Biochemist: How does a binder grip a site where greasy side chains lie among charges and open backbone groups? That is the problem posed by this ChrR-like cupin domain-containing protein from Arcobacteraceae.

The target: MQLANFNGIVSNLLDNITPVEITKGVSQYILWKNNDGKLTAIYKFEKNSKLPFLDEHNLFDEHIFVISGVFNDGNKKYKEGSFIINPKGTSHIPQSEEGCTILVTNE

The starting nanobody: EVQLLESGGGLVQPGGSLRLSCAASGFTVSSYKMSWVRQAPGKGPEWVSGINDGSGSAYYARSVEGRFTISRDNSKNTLYLQMNSLRAEDTAVYYCAKYPKDMSMQYFWSFDHRGQGTLVTVSS

Predicted starting complex, target first:
């Protein structure tokens, strides 16, 4: 059955994306990127993984949805189902003791 | 103007060592996050190693961890990559790359400058 298509619809399947390891234990799956440099990506954090640099949000707001596991931003832990808005000018150090998968968009 | 000049590449046998240099001008190396990236013939670019601004803490791709060491000499404004236990799969053109001040995991591949590269060939 073919669903109705809306003009401008973009879709992607995570299984068709080859991830890029951006650091040990952290993989980036780019789902969408626009001409303004905004990005929608999935990040998979292995157990005990940590971004080795300060993640700075100086260009766009960052929205995070925790798909699974527990996301730790270095100040607070967020369980599966959490939605987080990081306004421009904020920074953190993404990490996960138990491992997690998060969806990240820029606004 | 920002310039990055890589050197130190060459032909080396498997198991050998090379030290790559990246002479920087137009900015202070310790004030920016920096990376080494490489591109093997017929392949896309592969991130190799990074070094943080300020503290200079280093991090590595799994494929090179334990074998490569990134460092800098702030008095010479120069970034280095010490490559040990070289393998045939390390054959590539190696580039040093500078991030803008506003680095984010969303823009891990968004360098504002890179050098022309230095060729490393690992062959028997």
């Amino acid at each position: 059955m073919q669903l109705a298509n809306f003009n401008g619809i973009v879709s992607n399947l995570l299984d068709n994306i080859t991830p890029v390891e951006i650091t040990k234990g952290v993989s980036q799956y780019i789902l969408w990127k626009n001409n303004d440099g905004k990005l929608t990506a999935i990040y998979k954090f292995e157990k005990n993984s940590k971004l080795p640099f300060l993640d700075e949000h100086n260009l766009f707001d960052e929205h995070i949805f925790v798909i699974s596991g527990v996301f730790n931003d270095g100040n607070k832990k967020y369980k599966e189902g959490s939605f987080i808005i990081n306004p421009k000018g904020t920074s953190h150090i993404p990490q996960s003791e138990e491992g997690c998968t998060i969806l990240v968009t820029n606004e | 103007e920002v310039q990055l000049l890589e050197s130190g590449g060459g032909l080396v046998q498997p198991g050998g060592s090379l030290r790559l240099s990246c002479a920087a001008s137009g900015f202070t190396v310790s004030s920016y996050k920096m990376s080494w990236v490489r591109q093997a013939p017929g392949k896309g670019p592969e991130w190799v190693s990074g070094i943080n601004d300020g503290s200079g803490s280093a991090y590595y791709a799994r494929s090179v961890e334990g074998r490569f060491t990134i460092s800098r000499d702030n008095s010479k404004n120069t970034l280095y990559l010490q490559m040990n236990s070289l393998r045939a799969e390390d054959t590539a053109v190696y580039y040093c790359a500078k991030y803008p001040k506003d680095m984010s995991m969303q823009y891990f591949w968004s360098f504002d400058h890179r050098g022309q590269g230095t060729l490393v060939t690992v062959s028997s």

Structural biologist: All structures and binding outcomes here are computed, not measured. Each round alters the template, the best nanobody so far. Numbering is sequential along each chain.

Biochemist: Take methionine 103 to glutamate, in the CDR3 loop. Met103 rests on target Phe53 and pairs backbones with Glu56. Does association weaken or strengthen?

Structural biologist: It weakens sharply in the prediction, leaving no reliable pose. A carboxylate probably suits neither the aromatic ring nor its acidic neighbours.

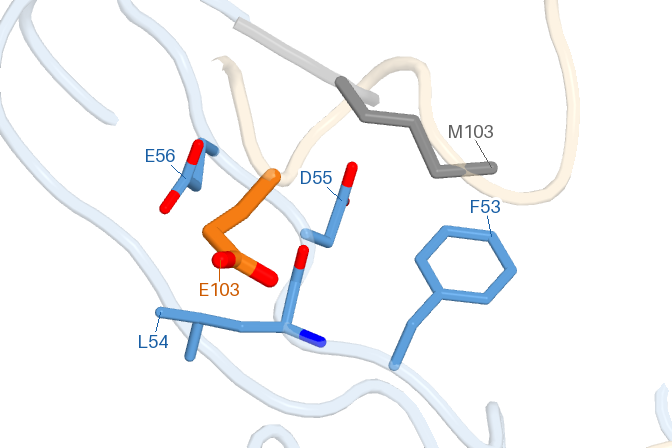
Methionine 103 to glutamate, overlaid on the template pose, with the old side chain gray, the new orange, and target residues including Phe53 and Glu56 blue. The close-ups each come from a single predicted structure, whose polar contacts are dashed; the discussion ignores those that don't recur across predictions.

Biochemist: What does serine 104 to glutamate do to the interaction? Ser104 hydrogen-bonds to target Asp55.

Structural biologist: It loosens the modelled interaction greatly. No dependable pose emerges, plausibly because a longer, negative side chain crowds and repels Asp55.

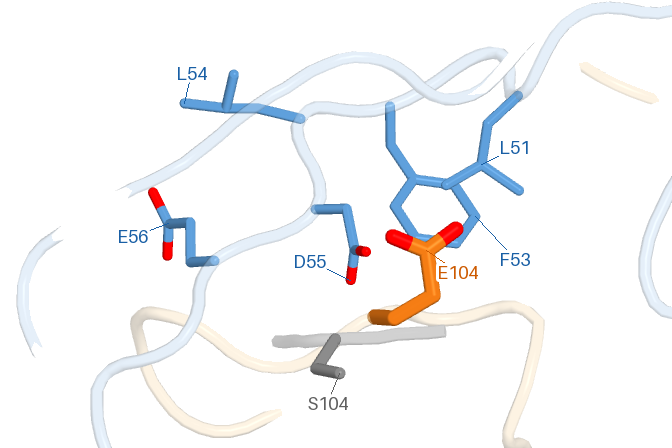
Serine 104 to glutamate, overlaid on the template pose near target Asp55.

Biochemist: Are aspartate 102 to glutamate and methionine 105 to aspartate together a downgrade? Asp102 hydrogen-bonds to target Asn58, near Glu56. Met105 lies against target Tyr43, Leu51, Asp55 and Pro94.

Structural biologist: Yes, a severe predicted downgrade, with no trustworthy placement. Burying charge at 105 looks costly, but neither substitution is isolated.

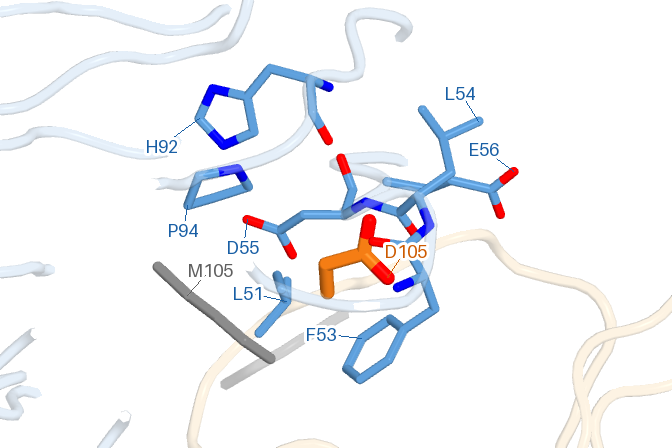
Methionine 105 to aspartate, overlaid on the template pose near target Leu51, Asp55 and Pro94.

Biochemist: Is glutamine 106 to methionine an upgrade? Gln106 hydrogen-bonds to target Tyr43, Asn106 and the Leu39 backbone.

Structural biologist: No, a large computed downgrade, and the pose becomes uncertain. Methionine has similar reach but lacks the amide that probably anchors this position.

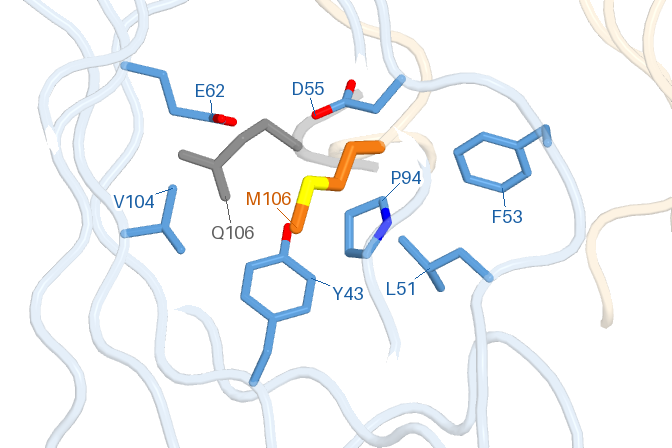
Glutamine 106 to methionine, with target Tyr43 and Val104.

Biochemist: Do asparagine 52 to serine and serine 104 to threonine make a better or worse binder? Asn52, in CDR2, bonds to the target's Pro52 backbone and touches Phe53; Ser104 bonds to Asp55.

Structural biologist: A much worse one, by prediction, without a settled pose. Serine may fall short, or threonine's methyl may crowd the loop; either could be responsible.

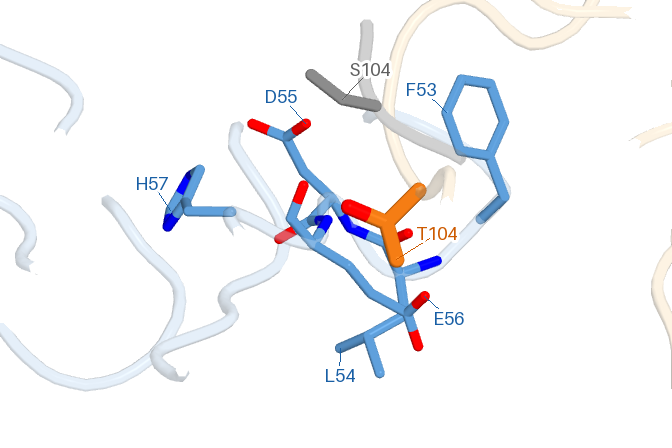
Serine 104 to threonine, overlaid on the template pose near target Asp55.

Biochemist: Do methionine 105 to leucine and serine 110 to aspartate weaken or strengthen association? Met105 sits by target Tyr43 and Leu51, while Ser110 has no consistent partner.

Structural biologist: They strengthen predicted association, and both enter the template. Leu105 keeps those two contacts and adds target Ile22, while Asp110 forms a salt bridge with target Lys33. Binder Trp109 also gains a hydrogen bond to target Gln28. Packing, charge pairing or both may contribute.

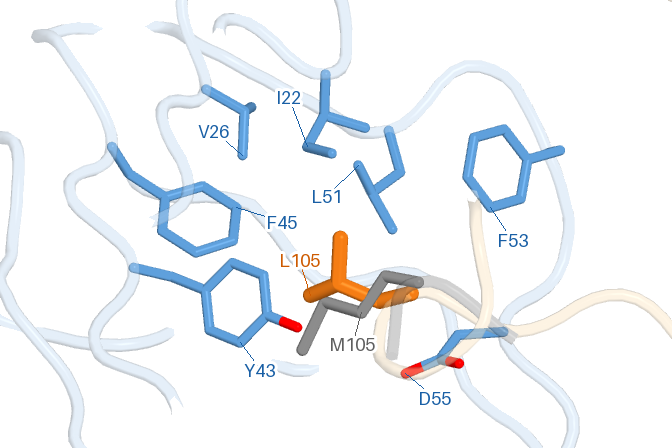
Methionine 105 to leucine, with target Ile22, Tyr43 and Leu51.

Biochemist: Say what glutamine 106 to leucine with tyrosine 107 to leucine does. Gln106 has its polar network; Tyr107 bonds to target Asn106 and the Gly37 backbone, and touches Leu59 and Phe60.

Structural biologist: The computed interaction loosens drastically, with no credible pose. Neither leucine side chain can hydrogen-bond, a likely cause, though their shares are unknown.

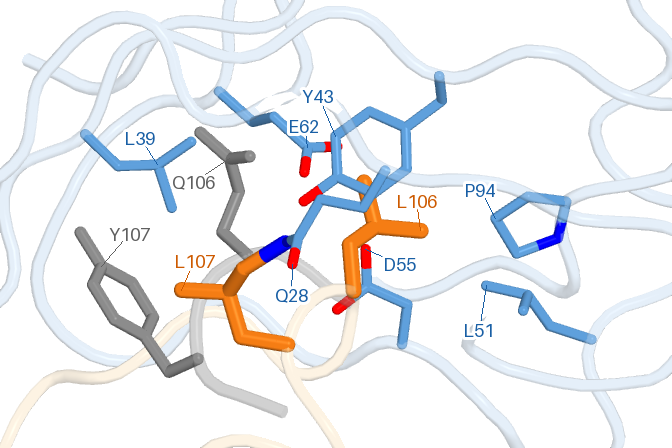
Glutamine 106 to leucine and tyrosine 107 to leucine, with target Leu39 and Tyr43.

Biochemist: Should aspartate 110 to glutamine count as a downgrade? Asp110 pairs with target Lys33.

Structural biologist: Yes, a steep one in the prediction, leaving placement unresolved. Losing the salt bridge probably matters, although the starting design has a pose with neutral serine here.

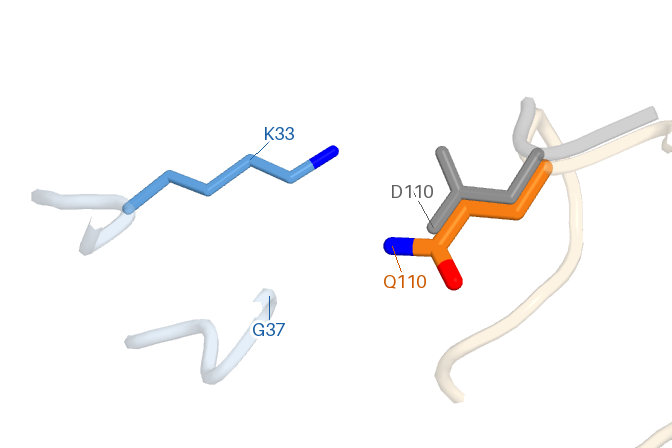
Aspartate 110 to glutamine, overlaid on the template pose near target Lys33.

Biochemist: Is aspartate 102 to lysine an upgrade? Asp102 bonds to target Asn58 and lies against Glu56.

Structural biologist: Yes, a predicted upgrade, and it joins the template. Lys102 touches both residues without the hydrogen bond, and binder Tyr107 gains contact with target Leu39. No salt bridge appears, so relief of repulsion from Glu56 is the likelier explanation.

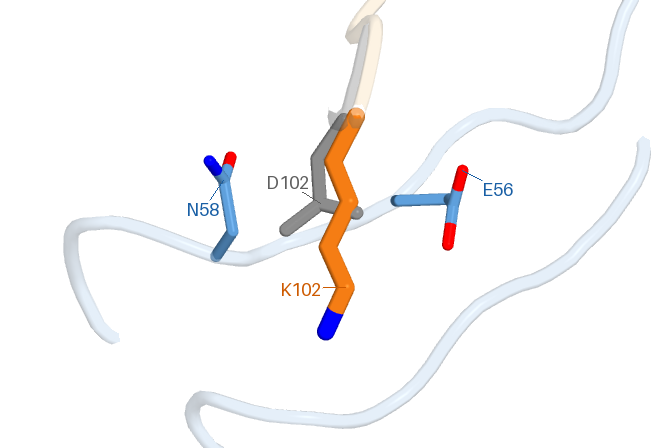
Aspartate 102 to lysine, with target Glu56 and Asn58.

Biochemist: Does phenylalanine 108 to leucine give a better or worse binder? Phe108 leans on target Ile22 and Phe53.

Structural biologist: A far worse binder is expected, with no convincing pose. Leucine is also hydrophobic, so the ring's broad, flat face seems to matter.

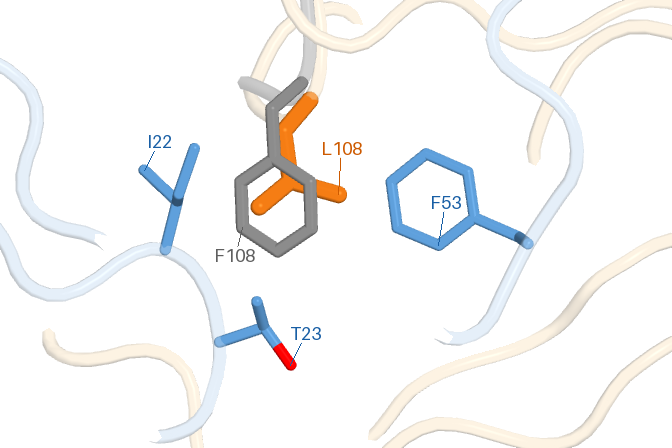
Phenylalanine 108 to leucine, with target Ile22 and Phe53.

Biochemist: Does serine 104 to lysine weaken or strengthen association? Ser104 now only grazes target Phe53, Asp55 and Glu56.

Structural biologist: It greatly weakens modelled association, and the pose is undetermined. Since both charges fare badly here, limited room is a plausible cause.

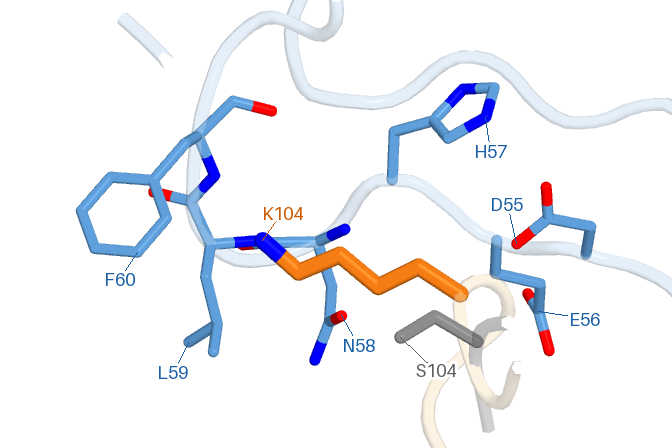
Serine 104 to lysine, overlaid on the template pose near target Asp55 and Glu56.

Biochemist: What does leucine 105 to phenylalanine do? Leu105 nestles against target Ile22, Tyr43, Leu51 and Asp55.

Structural biologist: It loosens the predicted interaction severely. No reliable arrangement remains; the rigid ring is probably too bulky for this pocket.

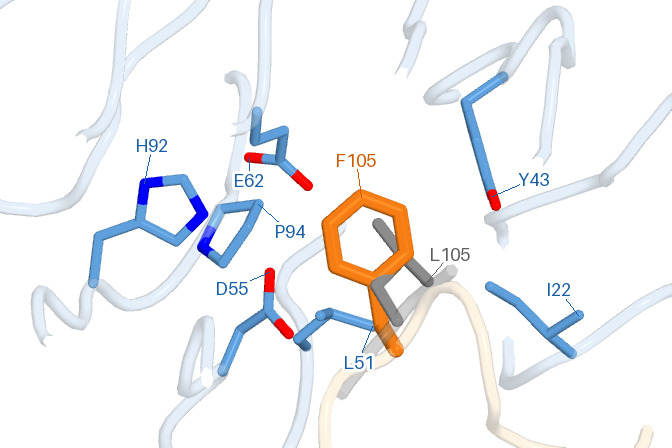
Leucine 105 to phenylalanine, with target Ile22, Tyr43 and Leu51.

Biochemist: Is leucine 105 to proline a downgrade? The Leu105 backbone hydrogen-bonds to target Tyr43 and Asp55.

Structural biologist: Yes, a major computed downgrade, without a clear pose. Proline lacks a backbone amide hydrogen and restricts the loop, which probably disrupts that bonding.

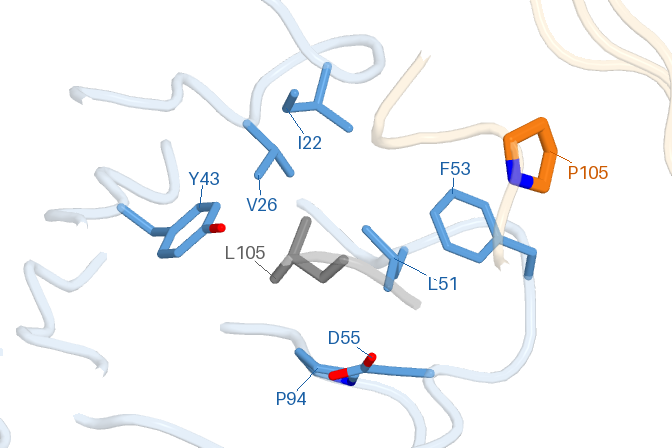
Leucine 105 to proline, overlaid on the template pose near target Tyr43 and Asp55.

Biochemist: Is leucine 105 to isoleucine, in that same pocket, an upgrade?

Structural biologist: No, a predicted downgrade, though milder. Ile105 keeps the same partners and binder Ser104 regains its bond to target Asp55, but binder Tyr107 loses contact with target Leu39. Branching nearer the backbone may shift the loop; the local contacts don't explain it.

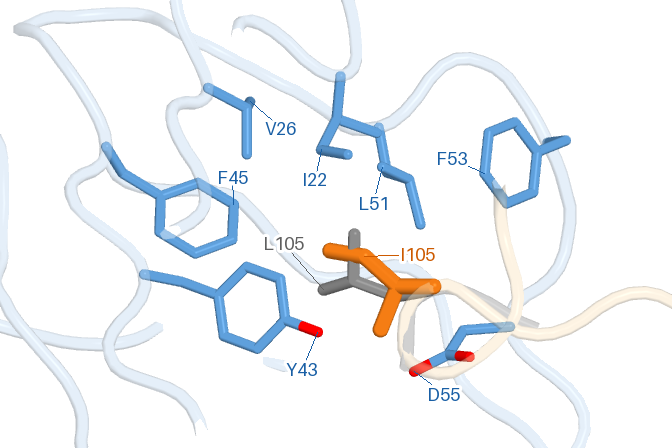
Leucine 105 to isoleucine, with target Ile22, Tyr43 and Leu51.

Biochemist: Does tyrosine 107 to tryptophan make a better or worse binder? Tyr107 bonds to target Asn106 and the Gly37 and Leu39 backbones, beside Leu59 and Phe60.

Structural biologist: A much worse one, as modelled, with no secure placement. The indole may be too large, and it lacks tyrosine's hydroxyl.

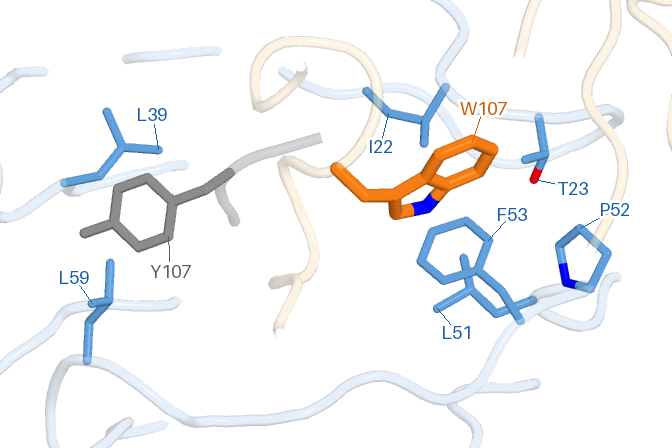
Tyrosine 107 to tryptophan, overlaid on the template pose with target Leu39 and Leu59.

Biochemist: Starting from those same contacts, does tyrosine 107 to glutamine weaken or strengthen association?

Structural biologist: It strengthens predicted association and enters the template. Gln107 keeps the bonds to target Gly37 and Asn106 and still touches Phe60, but gives up Leu39 and Leu59. A slimmer, flexible amide may satisfy the polar partners with less strain.

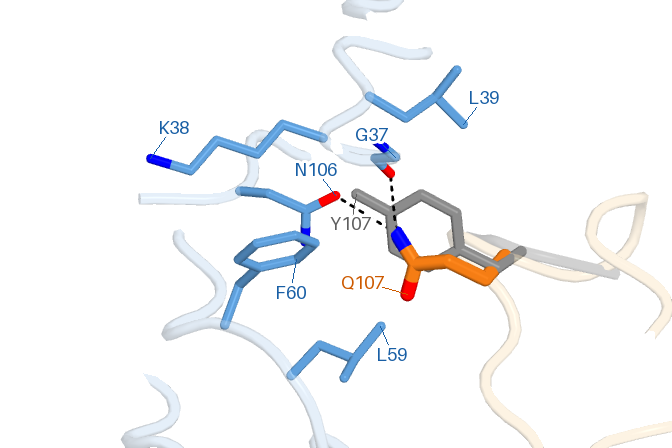
Tyrosine 107 to glutamine, with target Gly37, Phe60 and Asn106.

Biochemist: Which design ranks highest overall?

Structural biologist: The one carrying Lys102, Leu105, Gln107 and Asp110. Its predicted binding is far better than the starting design's, and its interface is modelled with confidence.

Its sequence: EVQLLESGGGLVQPGGSLRLSCAASGFTVSSYKMSWVRQAPGKGPEWVSGINDGSGSAYYARSVEGRFTISRDNSKNTLYLQMNSLRAEDTAVYYCAKYPKKMSLQQFWDFDHRGQGTLVTVSS

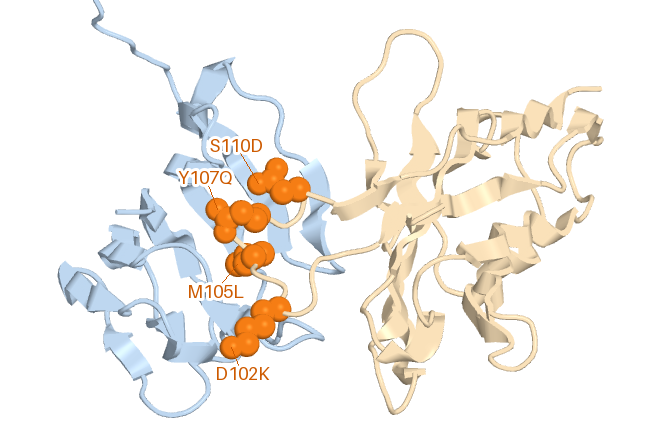
The final complex, with the target pale blue, the binder pale orange and side chains that differ from the start as orange spheres.

Biochemist: So what does this target want from a binder?

Structural biologist: The predictions favor a CDR3 that combines closely fitted hydrophobes with polar anchors. That means methionine at 103 and an aromatic ring at 108 against target Phe53, and leucine at 105, with its backbone free to bond to target Tyr43 and Asp55. Amides at 106 and 107 suit the target's backbone and Asn106. Charges do best matched to their surroundings: lysine at 102 beside target Glu56, aspartate at 110 opposite target Lys33. Outside that loop, binder Tyr59 covers target Pro52 and Phe53, while framework Arg62 and Glu65 make salt bridges, though no round tests them.

The predictions disfavor enlarging Ser104, putting an acid at 103, removing the amide at 106 and adding bulk at 107. At 105, hydrophobicity alone is not enough: phenylalanine, proline and even isoleucine rank below leucine.